Q: The target is bacterial methionyl-tRNA formyltransferase: MATYEGWCKADDVQVKWEENTSTVFNMIRGADPQPGANTTFNGTKLSLYDAAASSDNTAIPGTVISIGEFGIQISTGDGAVNIGRVRESGSGKVTSSEWAESVGLAVGDLLGT

The starting nanobody, numbered sequentially, is: EVQLVESGGGLVQPGGSLRLSCAASGFTFSTYSMAWFRQAPGKEREFVAESLSSNSNFYGASVVGRFTMSRDDSKNTVYLQMNSLRAEDTAVYYCAASKERRTGGSPAYWGQGTLVTVSS

Computed backbone of the complex, before any changes:
């Protein structure tokens, strides 16, 4: 199938958690606030905002390694990112803590699924 | 009673450095995530940095490369070393603590804040 475009588009901002931290972090930053980089959880798409980065070693990419009032931390290929706010389609931005409670997110859960 | 007491704020020139401290009491420090937030007048409170109990540190985009957070569990204290300060770093800086857990959020405890002014 031929592509119309040779580079990044709004629909190309899906996060690939297996990429290195700088790539994931810069994708989320670059798409914040529009269009919002996205991932999925239990088939539900969500956009990611307010990224912070760490170089510390990680679990399997996409794994939630911490949930807290200050954000949720997700492993990448060589580090981790913290996500402060998220938005499900058709909803407003909420804190990652509020979202995690609403969907029953737990440490060890895998995003991108 | 949980207490978080920030100190080290003040007036500093652009390009300068400042080190903030936050002394914590009233909880088991080693099981809490510690964070710095800041709020400038008329702005939303902004995440600055977080140190997990595992010693993993996270930094917001606006400060990465310039600020360094550290924690000293023996003194129940976290620090924020702020280098290459800019006028836009002017804000009240808040220390915050939240218990790490497997599911859902725990309410954070917040300090009173310490003012940092970056100005000629």
């Amino acid at each position: 199938m031929a592509t119309y475009e040779g580079w990044c588009k709004a629909d190309d901002v899906q996060v690939k958690w297996e990429e290195n931290t700088s790539t994931v972090f810069n994708m989320i930053r670059g798409a914040d606030p529009q269009p919002g980089a996205n991932t999925t959880f239990n088939g539900t798409k969500l956009s990611l905002y307010d990224a912070a980065a760490s170089s510390d070693n990680t679990a399997i990419p996409g794994t939630v390694i911490s949930i807290g009032e200050f954000g949720i931390q997700i492993s990448t290929g060589d580090g981790a990112v913290n996500i402060g706010r998220v938005r499900e389609s058709g909803s407003g931005k909420v804190t990652s803590s509020e979202w995690a409670e609403s969907v029953g997110l737990a440490v060890g859960d895998l995003l991108g699924t | 009673e949980v207490q978080l007491v920030e100190s080290g704020g003040g007036l500093v020139q652009p390009g300068g450095s400042l080190r903030l401290s936050c002394a914590a009491s009233g909880f088991t420090f080693s099981t809490y995530s510690m964070a710095w937030f800041r709020q400038a007048p008329g702005k939303e409170r902004e995440f600055v940095a977080e140190s997990l109990s595992s010693n993993s540190n996270f930094y917001g985009a606006s400060v990465v490369g310039r600020f360094t957070m550290s924690r000293d569990d023996s003194k129940n204290t976290v620090y924020l070393q702020m280098n290459s300060l800019r006028a836009e770093d002017t804000a009240v800086y808040y220390c915050a603590a939240s218990k790490e857990r497997r599911t859902g959020g725990s309410p954070a405890y917040w300090g009173q804040g310490t003012l940092v002014t970056v100005s000629s």

A: All structures and outcomes here are computed rather than measured, with shifts in binding reflecting how a structure prediction model rates each variant's interface.

Q: What happens when the nanobody's Leu52 goes to Gln and Phe58 to Ile, both in CDR2?

A: The mutant is predicted to bind far worse than the starting design, our incumbent, and has no reliable pose. Leu52 rests against the target's Ser66 and Gln73, while Phe58 covers a broad patch including Ala52 to Ser54 and Ala80 to Asn82. Losing that ring may be costly, but the changes aren't separated.

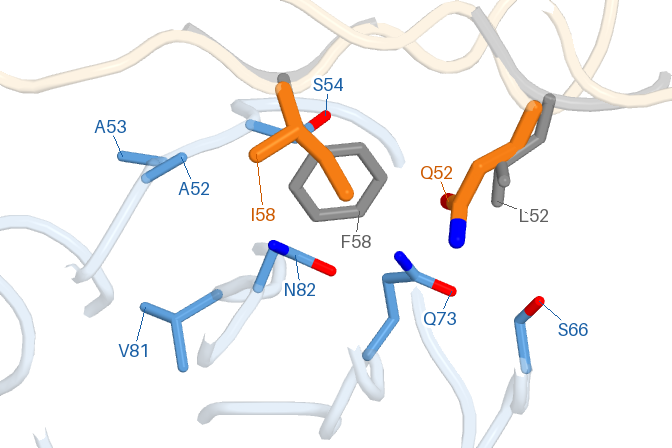
Leu52 to Gln and Phe58 to Ile, overlaid on the earlier pose near target Ala52, Ser66, Gln73 and Asn82, with old side chains gray, new ones orange and target residues blue. Only one of the repeated predictions is pictured each time, with dashes for its possible hydrogen bonds; the text counts only contacts that most of the models share.

Q: What about Ala35 to Phe in CDR1 with Ser98 to Trp in CDR3?

A: It scores far below the incumbent. Both small residues lie against the target's Phe70, and with the replacements the model cannot place the nanobody confidently. The added rings probably fill space that Phe70 needs.

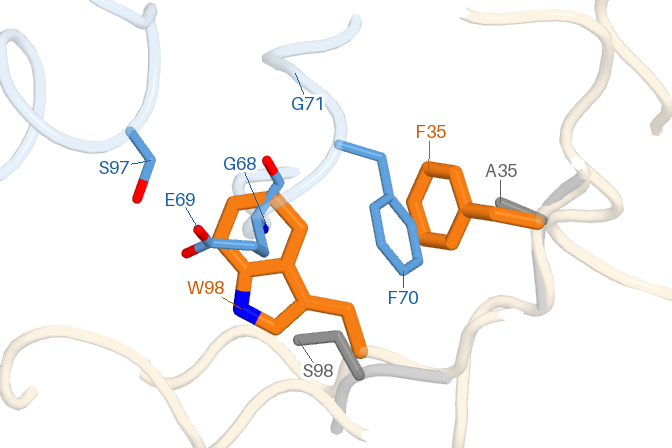
Ala35 to Phe and Ser98 to Trp, overlaid on the earlier pose near target Glu69 and Phe70.

Q: And Ser56 to Gly in CDR2, with Gly104 to Asp in CDR3?

A: This is a poorer predicted binder. Ser56 touches and hydrogen-bonds to the target's Asp56, whereas glycine keeps only a backbone bond. Gly104 grazes target Ile67 and Leu105, but aspartate finds no steady partner. Its neighbors Arg102 and Thr103 also lose hold of target Val107 and Ala106, suggesting a disturbed loop.

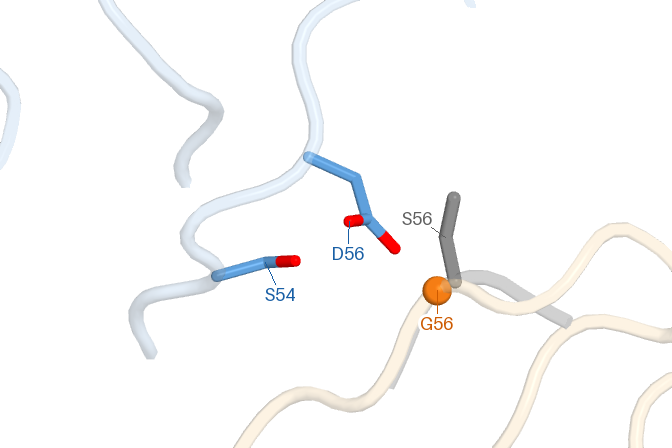
Ser56 to Gly beside target Ser54 and Asp56.

Q: Suppose the nanobody's Asn57 and Phe58 both become Leu?

A: By the model, it is much less likely to bind, and no dependable pose emerges. Asn57 makes backbone hydrogen bonds with target Ser54 and Asp56. Leucine at 58 stays hydrophobic but may not replace a broad, flat ring, though either change could be responsible.

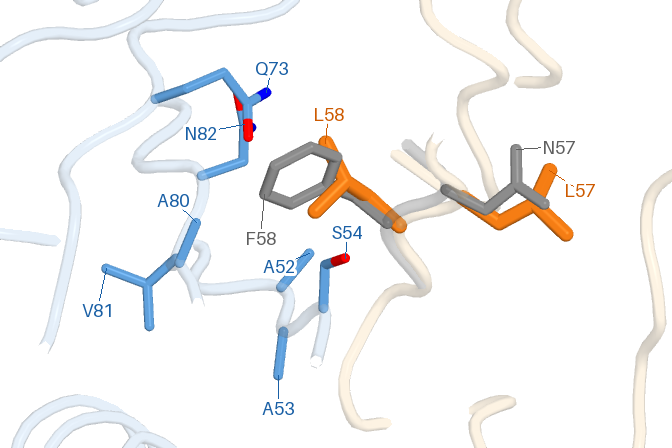
Asn57 to Leu and Phe58 to Leu near target Ala52, Ser54, Gln73 and Asn82.

Q: How does Ala96 to Phe, in CDR3, fare alone?

A: It is predicted to bind far worse. Ala96's methyl group meets the target's Phe70, and with a ring there the pose becomes uncertain. The pocket around Phe70 seems to need a small residue here.

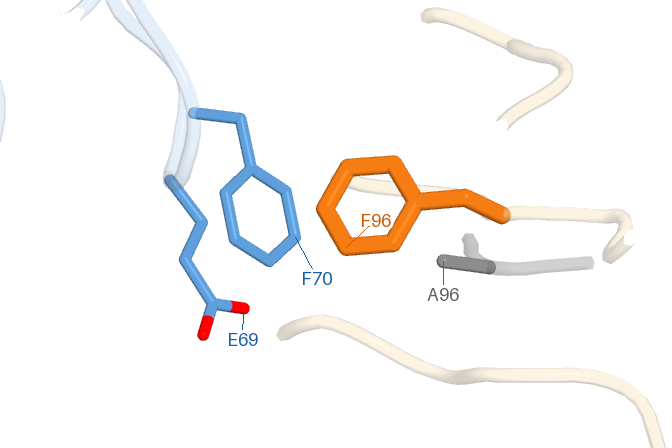
Ala96 to Phe beside target Glu69 and Phe70.

Q: What of Asn55 to Ile in CDR2 and Ser106 to Lys in CDR3?

A: The mutant falls far below the incumbent and lacks a trustworthy pose. Asn55 only brushes target Asp56, and Ser106 target Glu69, so these light contacts don't explain the drop.

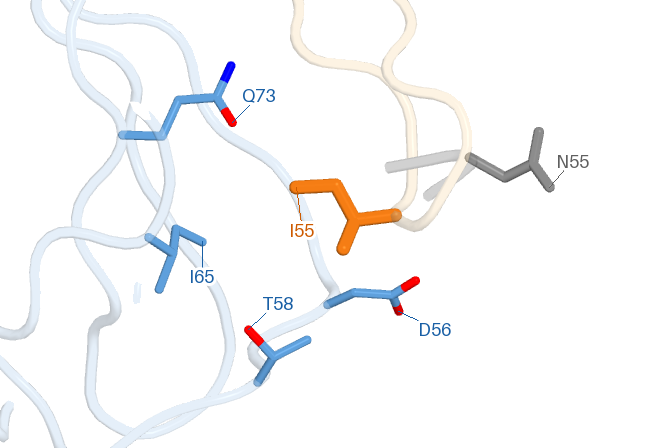
Asn55 to Ile near target Asp56, Thr58, Ile65 and Gln73.

Q: Take Glu50 to Asp with Leu52 to Glu, in CDR2.

A: That makes a much poorer predicted binder, with no settled pose. Glu50 lies against target Phe70 and hydrogen-bonds to Gln73. Aspartate may be too short for that, and glutamate at 52 may bury a charge where leucine fitted.

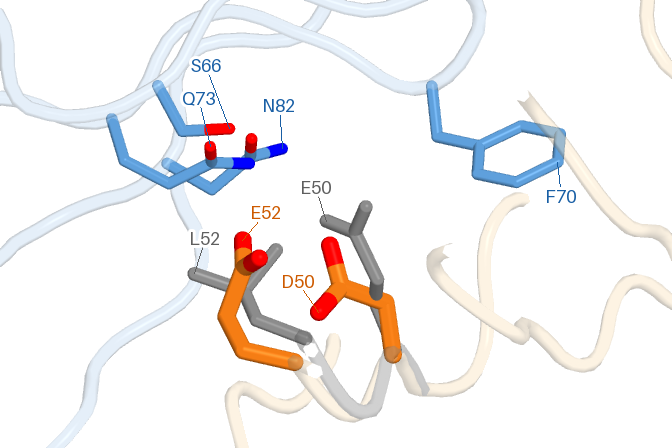
Glu50 to Asp and Leu52 to Glu, overlaid on the earlier pose near target Ser66, Phe70 and Gln73.

Q: And Asn57 to Ser, with Arg101 to Lys in CDR3?

A: It scores about level with the incumbent, which stays. Ser57 keeps the backbone bond to target Ser54, though not to Asp56. Lys101 skims target Ile67 as arginine did, but no longer Val107. Both changes preserve the general chemistry, which may explain the tolerance.

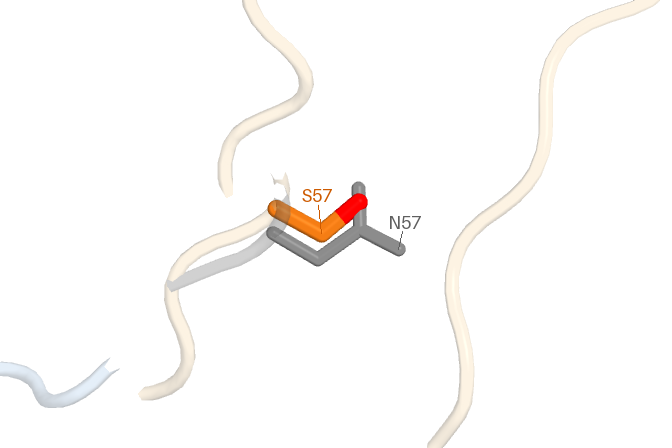
Asn57 to Ser, with no target residue close enough to be drawn.

Q: What does Ala96 to Tyr do alongside Gly104 to Val?

A: The model finds it far less likely to bind and gives no firm pose. Tyrosine probably crowds target Phe70, as phenylalanine seemed to. Valine adds bulk near target Ile67 and Leu105, but its share is unknown.

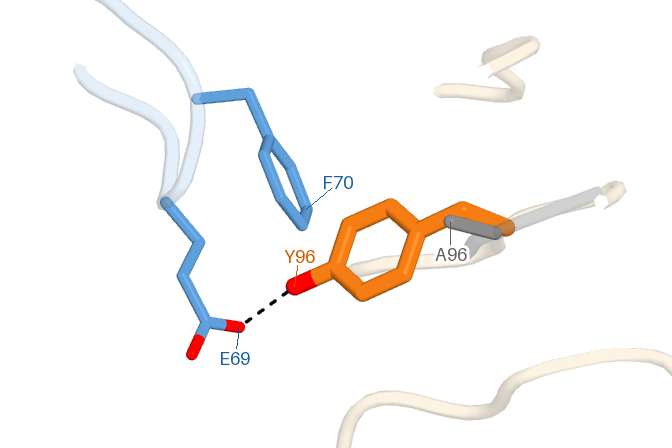
Ala96 to Tyr beside target Glu69 and Phe70.

Q: How about Asn57 to Thr, with Pro107 to Glu in CDR3?

A: This mutant is predicted to bind better and becomes the incumbent. Thr57 retains the backbone bonds to target Ser54 and Asp56, and Glu107, like proline, hardly touches target Glu69. The gains lie elsewhere: Ser98 hydrogen-bonds to Glu69's backbone, Ser106 also bonds to Glu69, and Arg101 pairs backbones with target Ile67, although Thr103 leaves target Ala106. CDR3 may be better seated, but neither change can take sole credit.

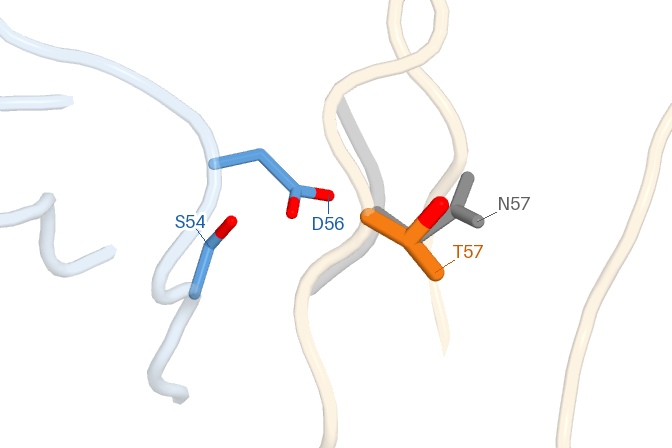
Asn57 to Thr beside target Ser54 and Asp56.

Q: From there, what about Glu100 to Arg in CDR3?

A: It scores far below the new incumbent. Glu100 grazes target Ser66 and Ile67. Arginine gains a hydrogen bond to Ser66, but Ser98 loses its bond to target Glu69. The longer, oppositely charged side chain may unsettle the loop.

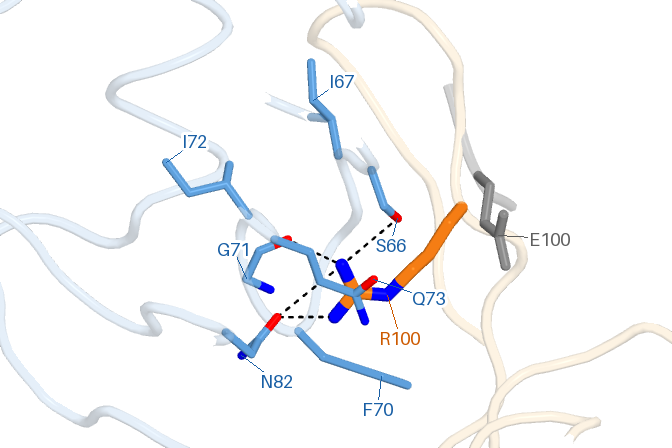
Glu100 to Arg near target Ser66, Ile67, Phe70 and Gln73.

Q: And Gly105 to Thr, in the same loop?

A: Predicted binding is essentially unchanged, so the incumbent stands. Glycine brushes target Ser97 and Glu101, while threonine settles against Glu101. Thr103 regains target Ala106, but Ser106 loses its bond to target Glu69, apparently an even trade.

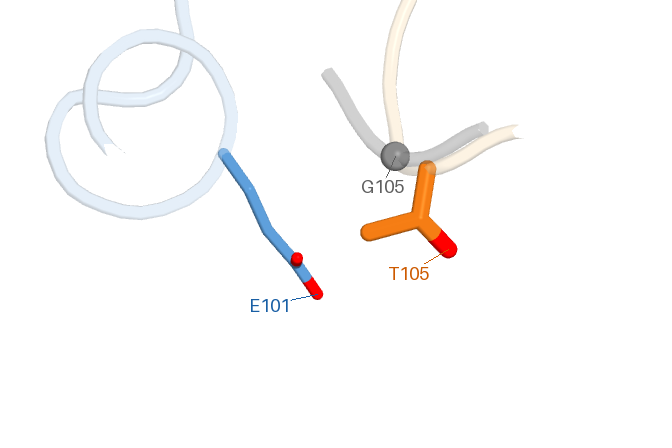
Gly105 to Thr beside target Glu101.

Q: What happens with Ser56 to Asn?

A: The mutant is a better predicted binder and takes over as incumbent. Ser56 by now only rests on target Asp56. Asparagine keeps that contact and adds a hydrogen bond to target Ser54, plausibly because its amide reaches farther.

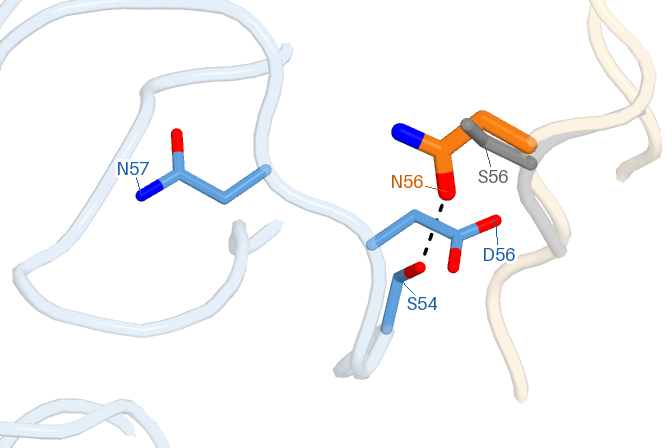
Ser56 to Asn near target Ser54, Asp56 and Asn57.

Q: And Leu52 to Met?

A: It is more likely to bind, by the model, and is carried forward. Leucine contacts target Ser66 and Gln73, methionine only Gln73, so the contacts don't explain the gain. A flexible, unbranched hydrophobic chain may simply fit more comfortably.

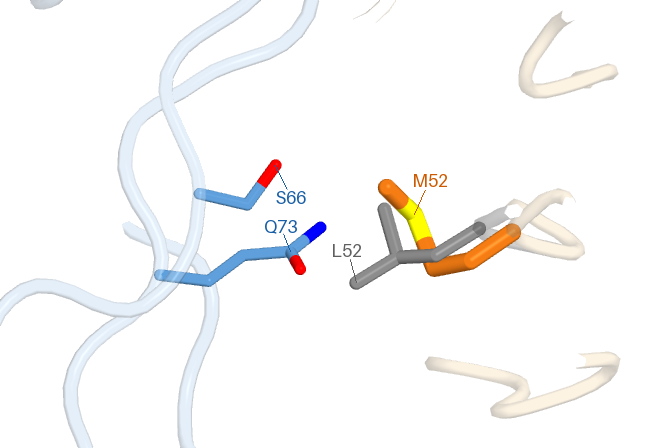
Leu52 to Met beside target Ser66 and Gln73.

Q: What about Gly104 to Phe?

A: It is predicted to bind much worse, with no convincing pose. Gly104 lies close to target Ile67, Ser97, Ala100, Glu101 and Leu105, probably leaving little room for a side chain. That fits the aspartate and valine mutants too.

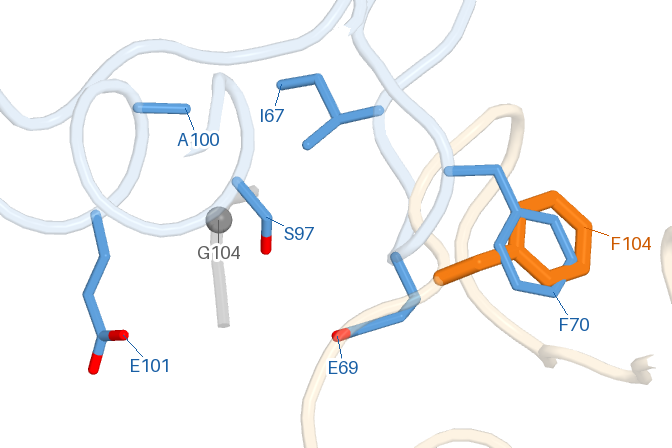
Gly104 to Phe, overlaid on the earlier pose near target Ile67, Ser97, Ala100 and Glu101.

Q: How does Asn56 to Tyr fare?

A: It scores far below the incumbent. Tyrosine keeps contact with target Asp56 and reaches target Asn57 and Ile65, but forfeits the hydrogen bond to Ser54. This spot seems to prefer a compact polar group over extra surface.

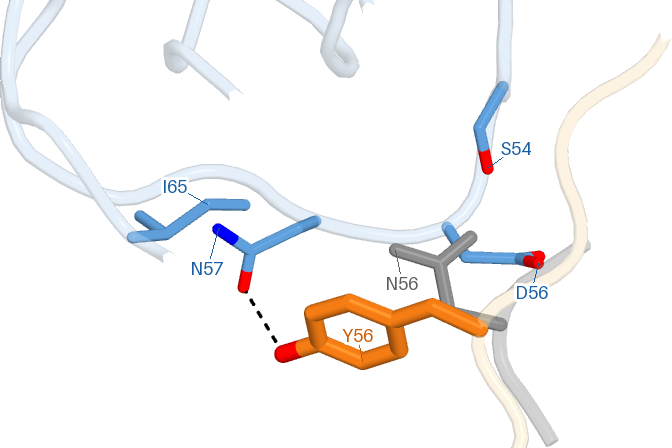
Asn56 to Tyr near target Ser54, Asp56, Asn57 and Ile65.

Q: And Phe58 to His with Tyr59 to Ile, in CDR2?

A: The pair gives a far poorer predicted binder. Ile59 keeps tyrosine's backbone pairing with target Ala53. His58 hydrogen-bonds to target Ser54, but of phenylalanine's patch it covers only Gln73 and Asn82. Glu50 and Met52 lose target Gln73, and Asn56 leaves target Asp56. New bonds from Asn56 to Gln73 and from Thr57 to target Ser55 apparently cannot make up for the lost packing.

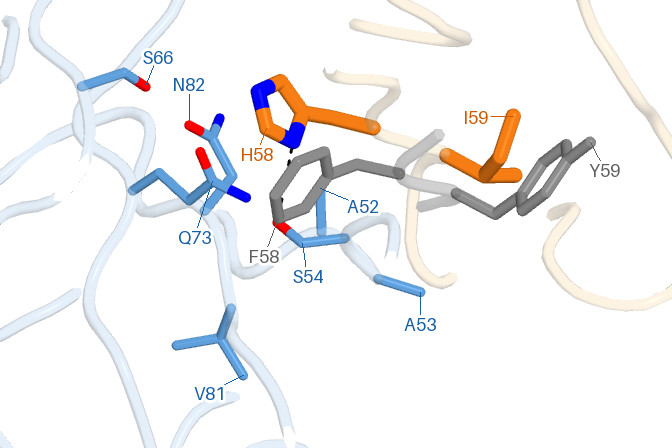
Phe58 to His and Tyr59 to Ile near target Ala53, Ser54, Gln73 and Asn82.

Q: Which design is best overall?

A: The one carrying Leu52 to Met, Ser56 to Asn, Asn57 to Thr and Pro107 to Glu. It is predicted to bind far better than the start, with a confidently modelled interface.

Its sequence is: EVQLVESGGGLVQPGGSLRLSCAASGFTFSTYSMAWFRQAPGKEREFVAESMSSNNTFYGASVVGRFTMSRDDSKNTVYLQMNSLRAEDTAVYYCAASKERRTGGSEAYWGQGTLVTVSS

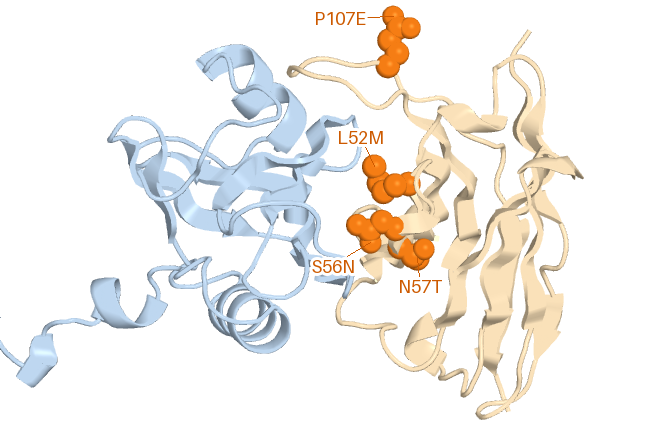
The final complex, with the target pale blue, the nanobody pale orange and side chains that differ from the start as orange spheres.

Q: What does this target want from a binder?

A: The predictions favor a pocket for the target's Phe70, lined by small Ala35, Ala96 and Ser98 together with Ala108, Glu50 and the framework's Phe37 and Trp110. In CDR2 they favor Phe58 spread over the target's strands, Glu50 bonding to target Gln73, flexible hydrophobic Met52, and compact polar Asn56 reaching target Ser54. Backbone bonds tie Thr57, Tyr59, Arg101 and Arg102 to target Ser54, Ala53, Ile67 and Val107, respectively.

They disfavor a ring at the nanobody's position 96, bulk at 104, tyrosine at 56 and arginine at 100. Every mutant replacing Phe58 also scores far lower, though always with a second change. An added contact seems to help little when it costs an established one.